User: What is the target, and where does the binder sit on it?

Model: The target is an archaeal tRNA-splicing endonuclease, possibly just one domain of it. The site is a largely hydrophobic surface formed by a loop, a helix and neighbouring strands, including an exposed strand edge. Every structure and outcome here is computed, with effects judged by comparing predicted interfaces, so nothing is measured.

User: The target sequence is MQATLFDNRVIVWDAKHGSSLYREGFYGKPIGIRKPKDFNFEKPLELSLLETLYLVEKGRISVQTETGKELTREELLSIASQRYEGFNNLYLVYKDLRDKGYVVRPGMKFGANFAVYKYGPGIDHAPFLVHVMPLQAKIDPIEVVRAGRLSHSVKKKFIVAVINQSTGAIDYLMFSWVKF

The starting minibinder is SKLFSVESPTGTKLELYMDDDGEYWVVVSYKGHSIVQKLEPEEGNLITFKQLVDALNEAYEKIKKILQ

Structure prediction before any mutation:
């Protein structure tokens, strides 16, 4: 199936192809629908660059520019990396989780990089929130506790995917804390 | 007092404590065995994820050898 890259948006125009991707793994978001009620929507599907690169690597889609130029995986990675700082680290974690069979969606509304489901949104009770950090990133342990106390969320657990940028190794650390 | 805990997929758990003098201590446990060590912050009060990963891995490997 084919997707079109224009500006920094990737669209699967064929509604049957788009709904098939969404059914398969909750890839993308149907244009004009905030919360799809089922998998039978008749709208184009917008993919993130993370989803696009993954689906190209798996041979599930091909991507063309508006002028019909087919983009390679390498060209897509280059485009994404120029537009988004730290894209490659995000992609390494995205790919690792997808390869393990998880559904991986944007986590921005939760203040995280990813919202990760075993089966999918609307199926799982709640996602796991994943933050992506390099090994050398610093935290203040006291501020972690303070932030947890001031959070309006009742969640006291989150996952940090720690990237060794020199080896590509990923360590998944589940943080938890208690209020004073 | 305990600040937070961290668990790795191996089942190795790290608990970070701060004592009355403001010093950090970690208790890292795996399969009923524990190692306690002082954790020196890298900058002021700040620690790195590398320090947490290294503490988890070091304790896991040491305890694994004991259990052989």
């Amino acid at each position: 199936m084919q997707a079109t890259l224009f500006d920094n948006r990737v669209i699967v125009w064929d509604a049957k192809h788009g709904s098939s991707l969404y059914r398969e793994g909750f890839y993308g978001k149907p244009i004009g629908i905030r919360k799809p009620k089922d998998f039978n929507f008749e709208k184009p599907l917008e993919l993130s660059l993370l989803e696009t690169l993954y689906l190209v690597e798996k041979g599930r889609i091909s991507v063309q520019t508006e002028t019909g130029k087919e983009l390679t995986r390498e060209e897509l990675l280059s485009i994404a990396s120029q537009r988004y700082e730290g894209f490659n680290n995000l992609y390494l974690v995205y790919k690792d989780l997808r390869d393990k069979g998880y559904v991986v969606r944007p986590g921005m509304k939760f203040g995280a990089n990813f919202a990760v489901y075993k089966y999918g949104p609307g199926i799982d009770h709640a996602p796991f929130l994943v933050h992506v950090m390099p090994l050398q990133a610093k935290i203040d342990p006291i501020e972690v506790v303070r932030a947890g106390r001031l959070s309006h969320s009742v969640k006291k657990k989150f996952i940090v995917a720690v990237i060794n940028q020199s080896t590509g190794a990923i360590d998944y650390l589940m943080f938890s804390w208690v209020k004073f | 007092s305990k600040l937070f805990s961290v668990e790795s997929p191996t089942g190795t758990k790290l608990e970070l404590y701060m004592d009355d003098d403001g010093e950090y201590w970690v208790v890292v446990s795996y399969k009923g065995h524990s190692i306690v060590q002082k954790l020196e912050p890298e900058e002021g009060n700040l620690i790195t994820f590398k320090q947490l990963v290294d503490a988890l891995n070091e304790a896991y490997e040491k305890i694994k050898k004991i259990l052989q």

How do they meet?

Model: The binder's first strand pairs with the target's strand edge, S5 and E7 making backbone hydrogen bonds to target S176 and M174. Binder I47, F49 and K50 form backbone bonds with target I139, A137 and L135. Between these stretches, binder F4 and F49 rest on hydrophobic side chains. Each trial alters the incumbent, the top-ranked design at that point, beginning with this one.

User: What happens with L to A at position 16, I to L at position 47 and L to F at position 52?

Model: The design ranks far worse. Originally, binder L16 in the second strand and I47 in a loop meet target P141, while L52 in the helix meets F175. The variant has no reliable placement, so its contacts are unknown. These replacements may disturb a close hydrophobic fit, but none can be blamed individually.

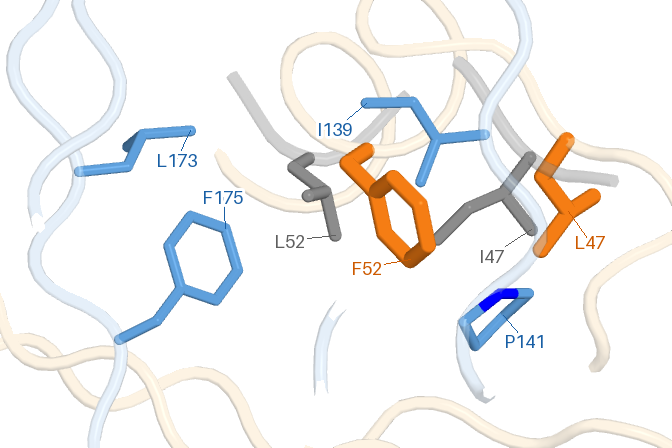
I to L at position 47 and L to F at position 52 near target I139, P141 and F175, with old side chains gray, new ones orange and target residues blue. In every panel, a dashed line is a polar contact in that particular model; the text counts only contacts that most of the models share.

User: And F to W at position 4, M to L at position 18 and F to Q at position 49?

Model: The predicted effect is strongly negative, and the binding arrangement becomes uncertain. Binder F4 and M18 originally reach the target helix, while F49 fills a pocket lined by target M133, A137, I139, V160, V162 and F175. A polar glutamine plausibly suits that pocket poorly, though the other replacements could contribute.

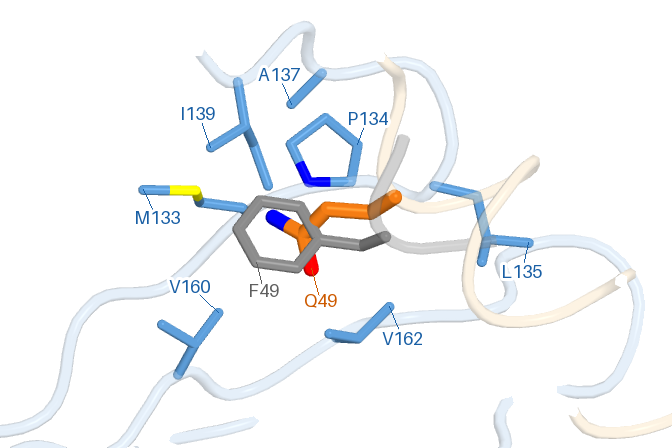
F to Q at position 49, with target M133, I139, V160 and V162.

User: What about S to A at position 5 with K to R at position 50?

Model: This pair ranks better and is carried forward. Binder A5 keeps the backbone bond to target S176, and R50, in the helix, keeps both its backbone bond and its contact with L135. Binder V53 also gains contact with target L173. With so little changed at the replaced positions, neither the cause nor the responsible replacement is clear.

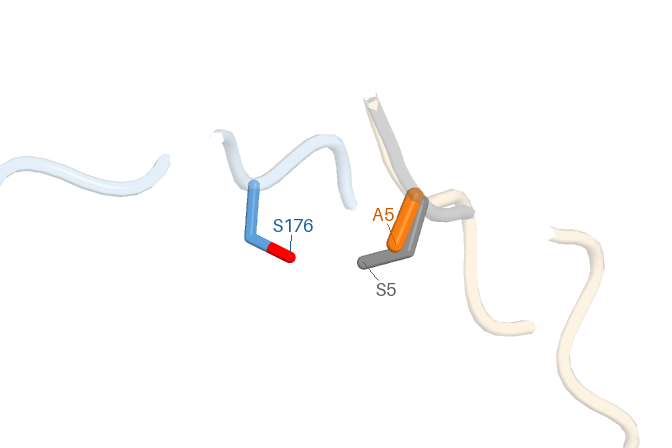
S to A at position 5, beside target S176.

User: Then R to N at position 50?

Model: Predicted affinity is lower. The asparagine retains the backbone bond and contact with target L135, but binder F49 loses L135, and L3 and M18 lose contacts with the target helix. A longer side chain may seat this region better.

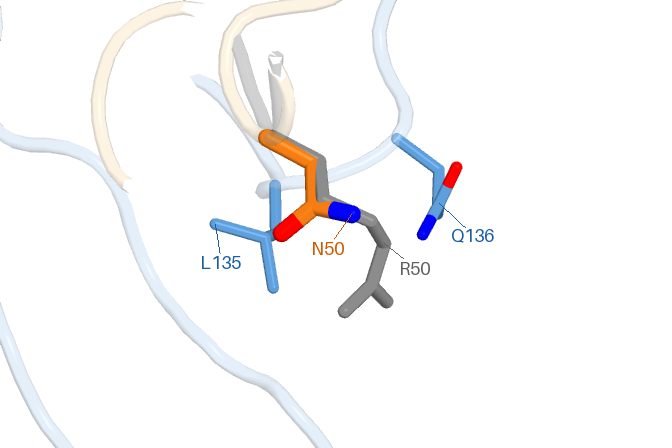
R to N at position 50, with target L135 and Q136.

User: How do F to M at position 4 and E to A at position 43 fare?

Model: They are predicted to weaken binding. Binder M4 still reaches target V144 and F175 but misses P141, which the phenylalanine touches. In the loop, A43 contacts target K138 but lacks the charge for glutamate's salt bridge. Either loss could matter, and new contacts from binder L46 and L52 to target I139 evidently do not compensate.

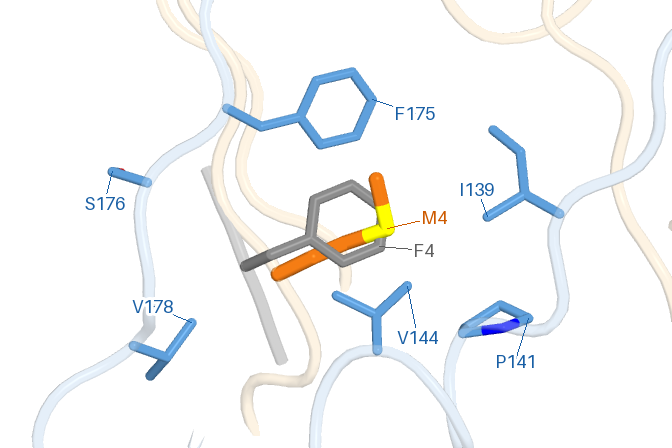
F to M at position 4, with target P141, V144 and F175.

User: What does L to W at position 46 do?

Model: It ranks worse. This binder loop residue lies against target K138 and D140, and tryptophan adds I139. Elsewhere, binder L3 loses target I142, and E7 loses side-chain contact with M174. The bulky ring may shift the fit, so an added local contact need not help.

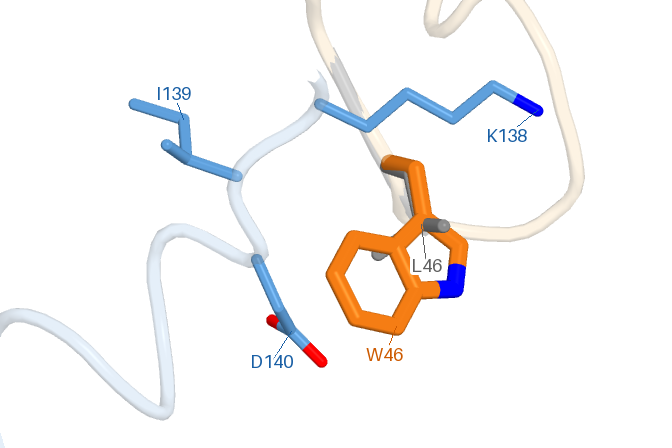
L to W at position 46, with target K138, I139 and D140.

User: Suppose we combine F to Y at position 4, I to L at position 47 and R to E at position 50.

Model: Predicted affinity is much lower, with no trustworthy model of the complex. Tyrosine adds a hydroxyl where binder F4 meets hydrophobic residues, leucine changes the branching against target I139 and P141, and glutamate reverses the charge beside L135. Their effects cannot be separated.

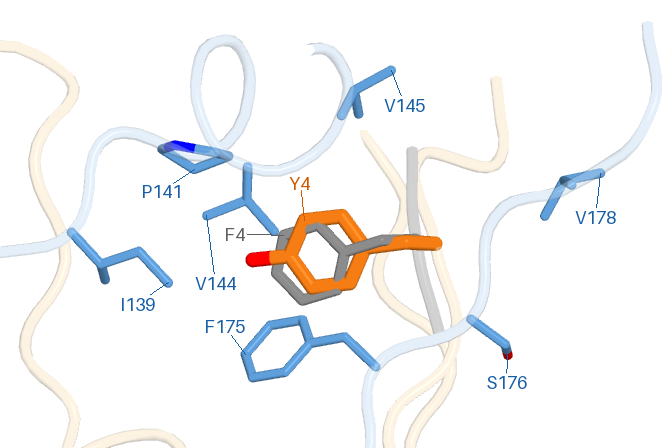
F to Y at position 4, with target P141, V144 and F175.

User: And Y to W at position 24 with F to N at position 49?

Model: The result ranks far worse. Binder W24, in the third strand, touches target P141 as tyrosine does. N49 keeps the backbone bond to A137 and adds a hydrogen bond to the backbone of P134, but loses M133, I139, V160 and F175. Underfilling that pocket is the likelier cause, although it is not isolated.

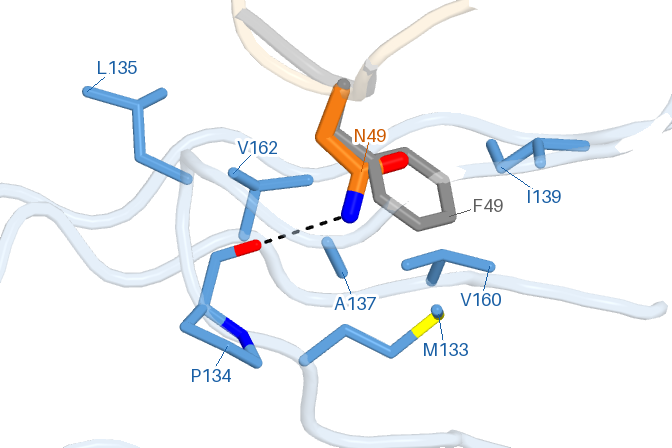
F to N at position 49, with target M133, P134, I139 and V160.

User: What about N to F at position 45?

Model: The ranking is essentially unchanged, and the incumbent stays. Both side chains only graze target I139 and P141 from this binder loop, so the ring apparently finds little to bury itself against.

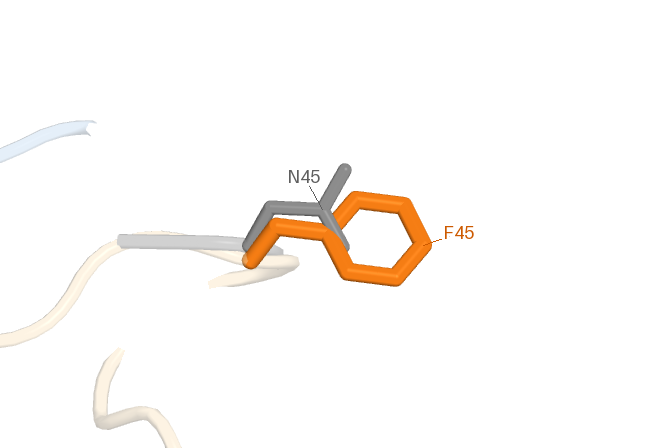
N to F at position 45, with no target residue near enough to be drawn.

User: How about T to F at position 48, F to L at position 49 and V to I at position 53?

Model: Together they are predicted to weaken binding greatly, and the binder's placement is doubtful. In the incumbent, T48 touches target Q136, F49 occupies the pocket, and V53 meets L135, V162, D171 and L173. Shrinking the pocket residue while enlarging its neighbours may spoil the fit, even though position 49 stays hydrophobic.

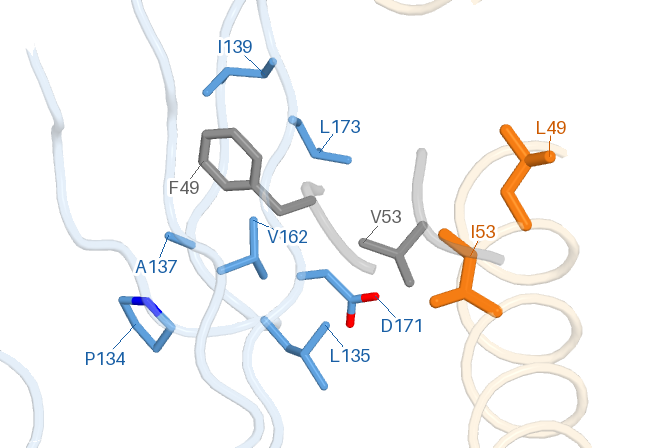
F to L at position 49 and V to I at position 53, overlaid on the incumbent's pose, with target L135, I139, V162 and L173.

User: What does K to F at position 2 do?

Model: Predicted affinity is higher, and this becomes the incumbent. The lysine, early in the binder's first strand, only brushes target F180, whereas phenylalanine lies against W177, V178 and K179. Binder A5, E7 and K13 also gain contact with F180. The ring seems to help settle the target's tail against the binder, extending the interface.

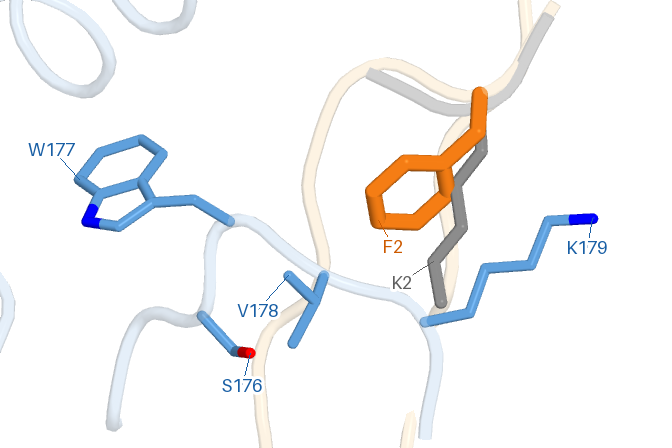
K to F at position 2, with target W177, V178 and K179.

User: And L to V at position 3 with V to H at position 6?

Model: The predicted effect is large and negative. Binder V3 touches target P141 instead of V145. H6 keeps L173 and hydrogen-bonds to the backbone of M174, but loses F175. Binder F2, F4 and A5 shed contacts too, suggesting that the pair unsettles the whole strand.

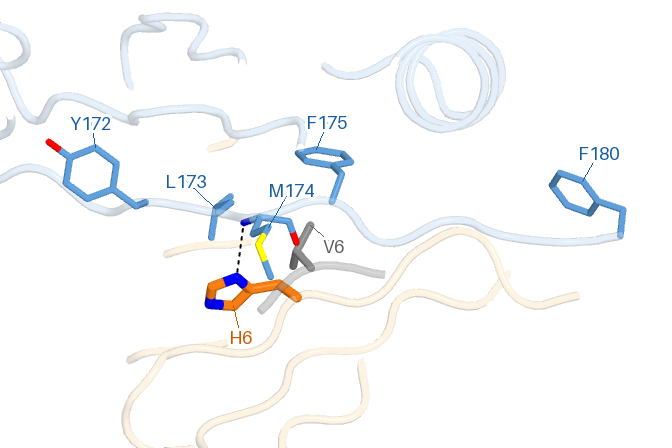
V to H at position 6, with target L173, M174 and F175.

User: What about F to Y at position 4, N to F at position 45 and L to Y at position 56?

Model: This ranks far worse, and no dependable binding geometry emerges. In the incumbent, N45 hydrogen-bonds to target D140, which a phenylalanine side chain cannot do, and L56 in the helix just reaches L173. Tyrosine at position 4 again accompanies a large drop, which makes it suspect without isolating it.

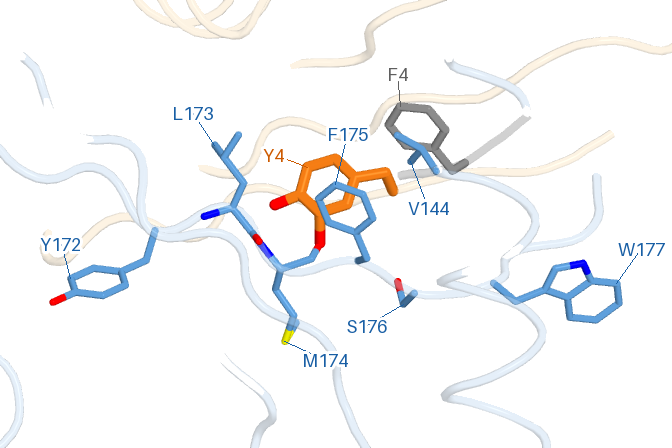
F to Y at position 4, with target V144, F175 and W177.

User: And K to L at position 13?

Model: The replacement is predicted to weaken binding. Binder K13, in the second strand, rests against target F180, while leucine makes no lasting target contact. Binder E7 and E15 lose F180 too, although Y17 gains a hydrogen bond to target K179. A looser hold on F180 is a plausible cause.

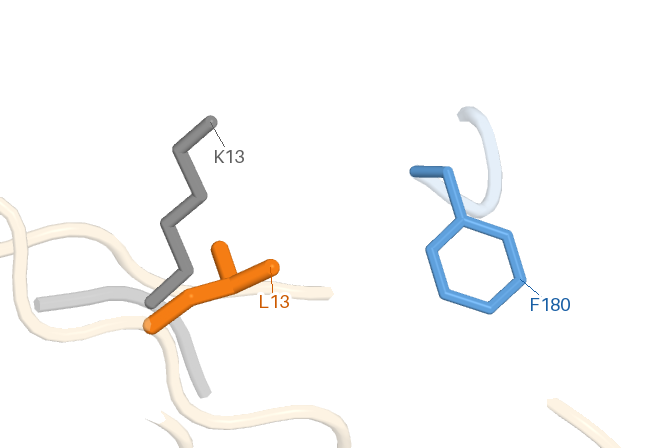
K to L at position 13, with target F180.

User: What happens with F to M at position 49?

Model: Predicted affinity holds about level, so phenylalanine stays. Methionine keeps the backbone bond to target A137 and reaches M133, L135, I139, V160, V162 and F175. The pocket apparently accepts a long, flexible hydrophobic side chain in place of a ring.

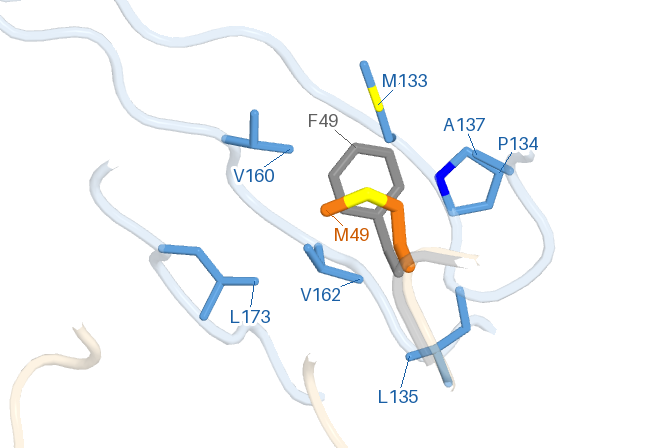
F to M at position 49, with target M133, L135, V160 and V162.

User: How about L to T at position 3 and A to V at position 5?

Model: The pair ranks worse. The smaller, more polar T3 loses target V145. Binder V5 keeps its backbone bond to S176 but touches V178 instead of F180, while F2, E7 and K13 lose contacts with the target's tail. Either replacement could be responsible.

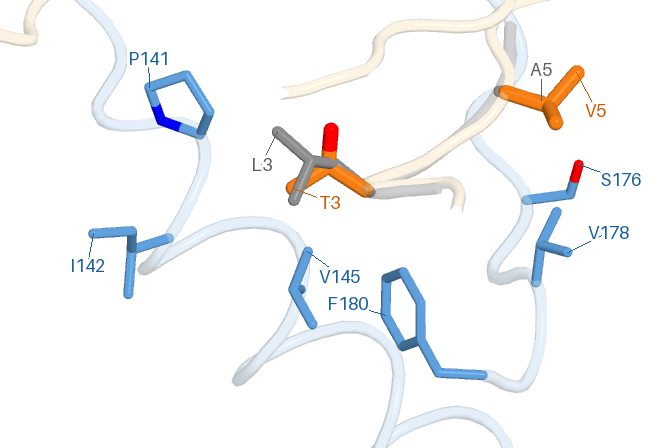
L to T at position 3 and A to V at position 5, with target V145, S176, V178 and F180.

User: What about K to I at position 13, L to F at position 39 and N to R at position 45?

Model: The predicted effect is positive, and all three are carried forward. Binder R45 trades asparagine's hydrogen bond to target D140 for a salt bridge, and also lies against I142. I13 keeps the contact with F180 that leucine loses. Loop position 39 stays clear of the target either way. The charge pairing is an appealing explanation, but no replacement is isolated.

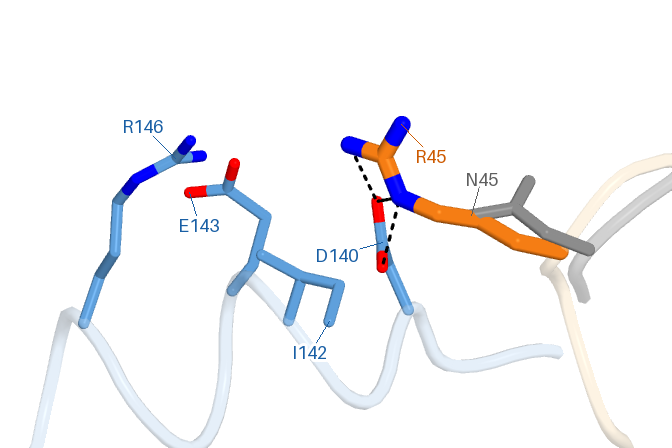
N to R at position 45, with target D140, I142 and E143.

User: And P to N at position 9?

Model: The predicted effect is about neutral, so proline stays. In this binder loop, proline rests on target Y172, whereas asparagine only skims D171 and Y172. That contact appears to contribute little.

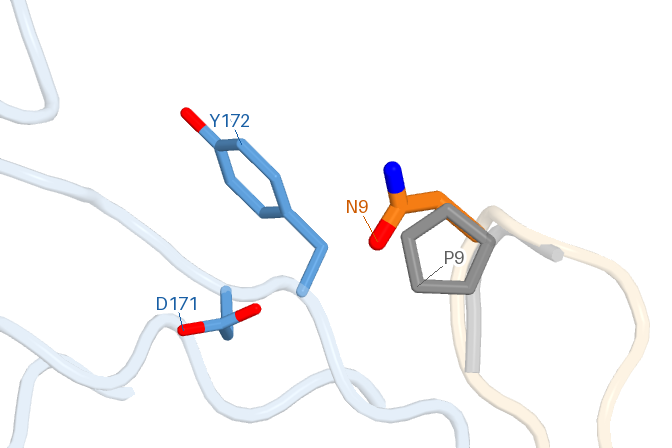
P to N at position 9, with target D171 and Y172.

User: Which design comes out on top?

Model: The incumbent carrying F2, A5, I13, F39, R45 and R50 ranks far better than the start, and its interface is predicted with confidence. Its sequence is SFLFAVESPTGTILELYMDDDGEYWVVVSYKGHSIVQKFEPEEGRLITFRQLVDALNEAYEKIKKILQ

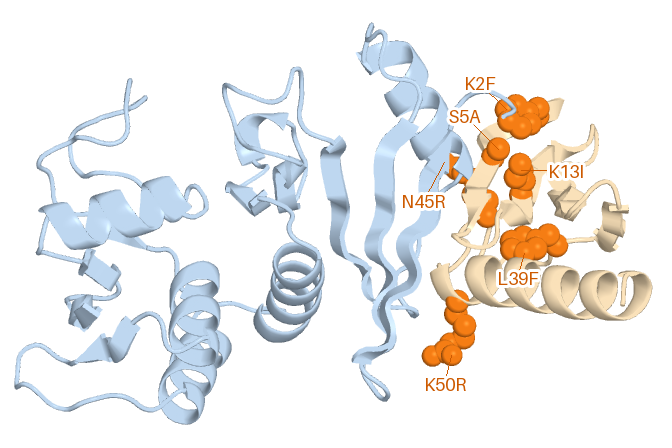
The final complex, with the target pale blue, the binder pale orange and side chains that differ from the start as orange spheres.

User: So what does this target want from a binder?

Model: The predictions favor backbone pairing along target M174 to S176 and L135 to I139, with closely fitting hydrophobic side chains between. Binder position 49 suits phenylalanine or methionine, and L3, F4, V6 and I47 are best kept, though the evidence for them comes from combined replacements.

Around that core, they favor phenylalanine at position 2 against the target's tail, a residue at 13 that holds target F180, and arginine over asparagine at 50. More tentatively, they favor alanine at 5, glutamate at 43 facing target K138, and arginine at 45 facing D140.

They disfavor tryptophan at binder position 46, leucine at 13, and combinations that put polar groups at 4, 6 or 49, even where these add a hydrogen bond.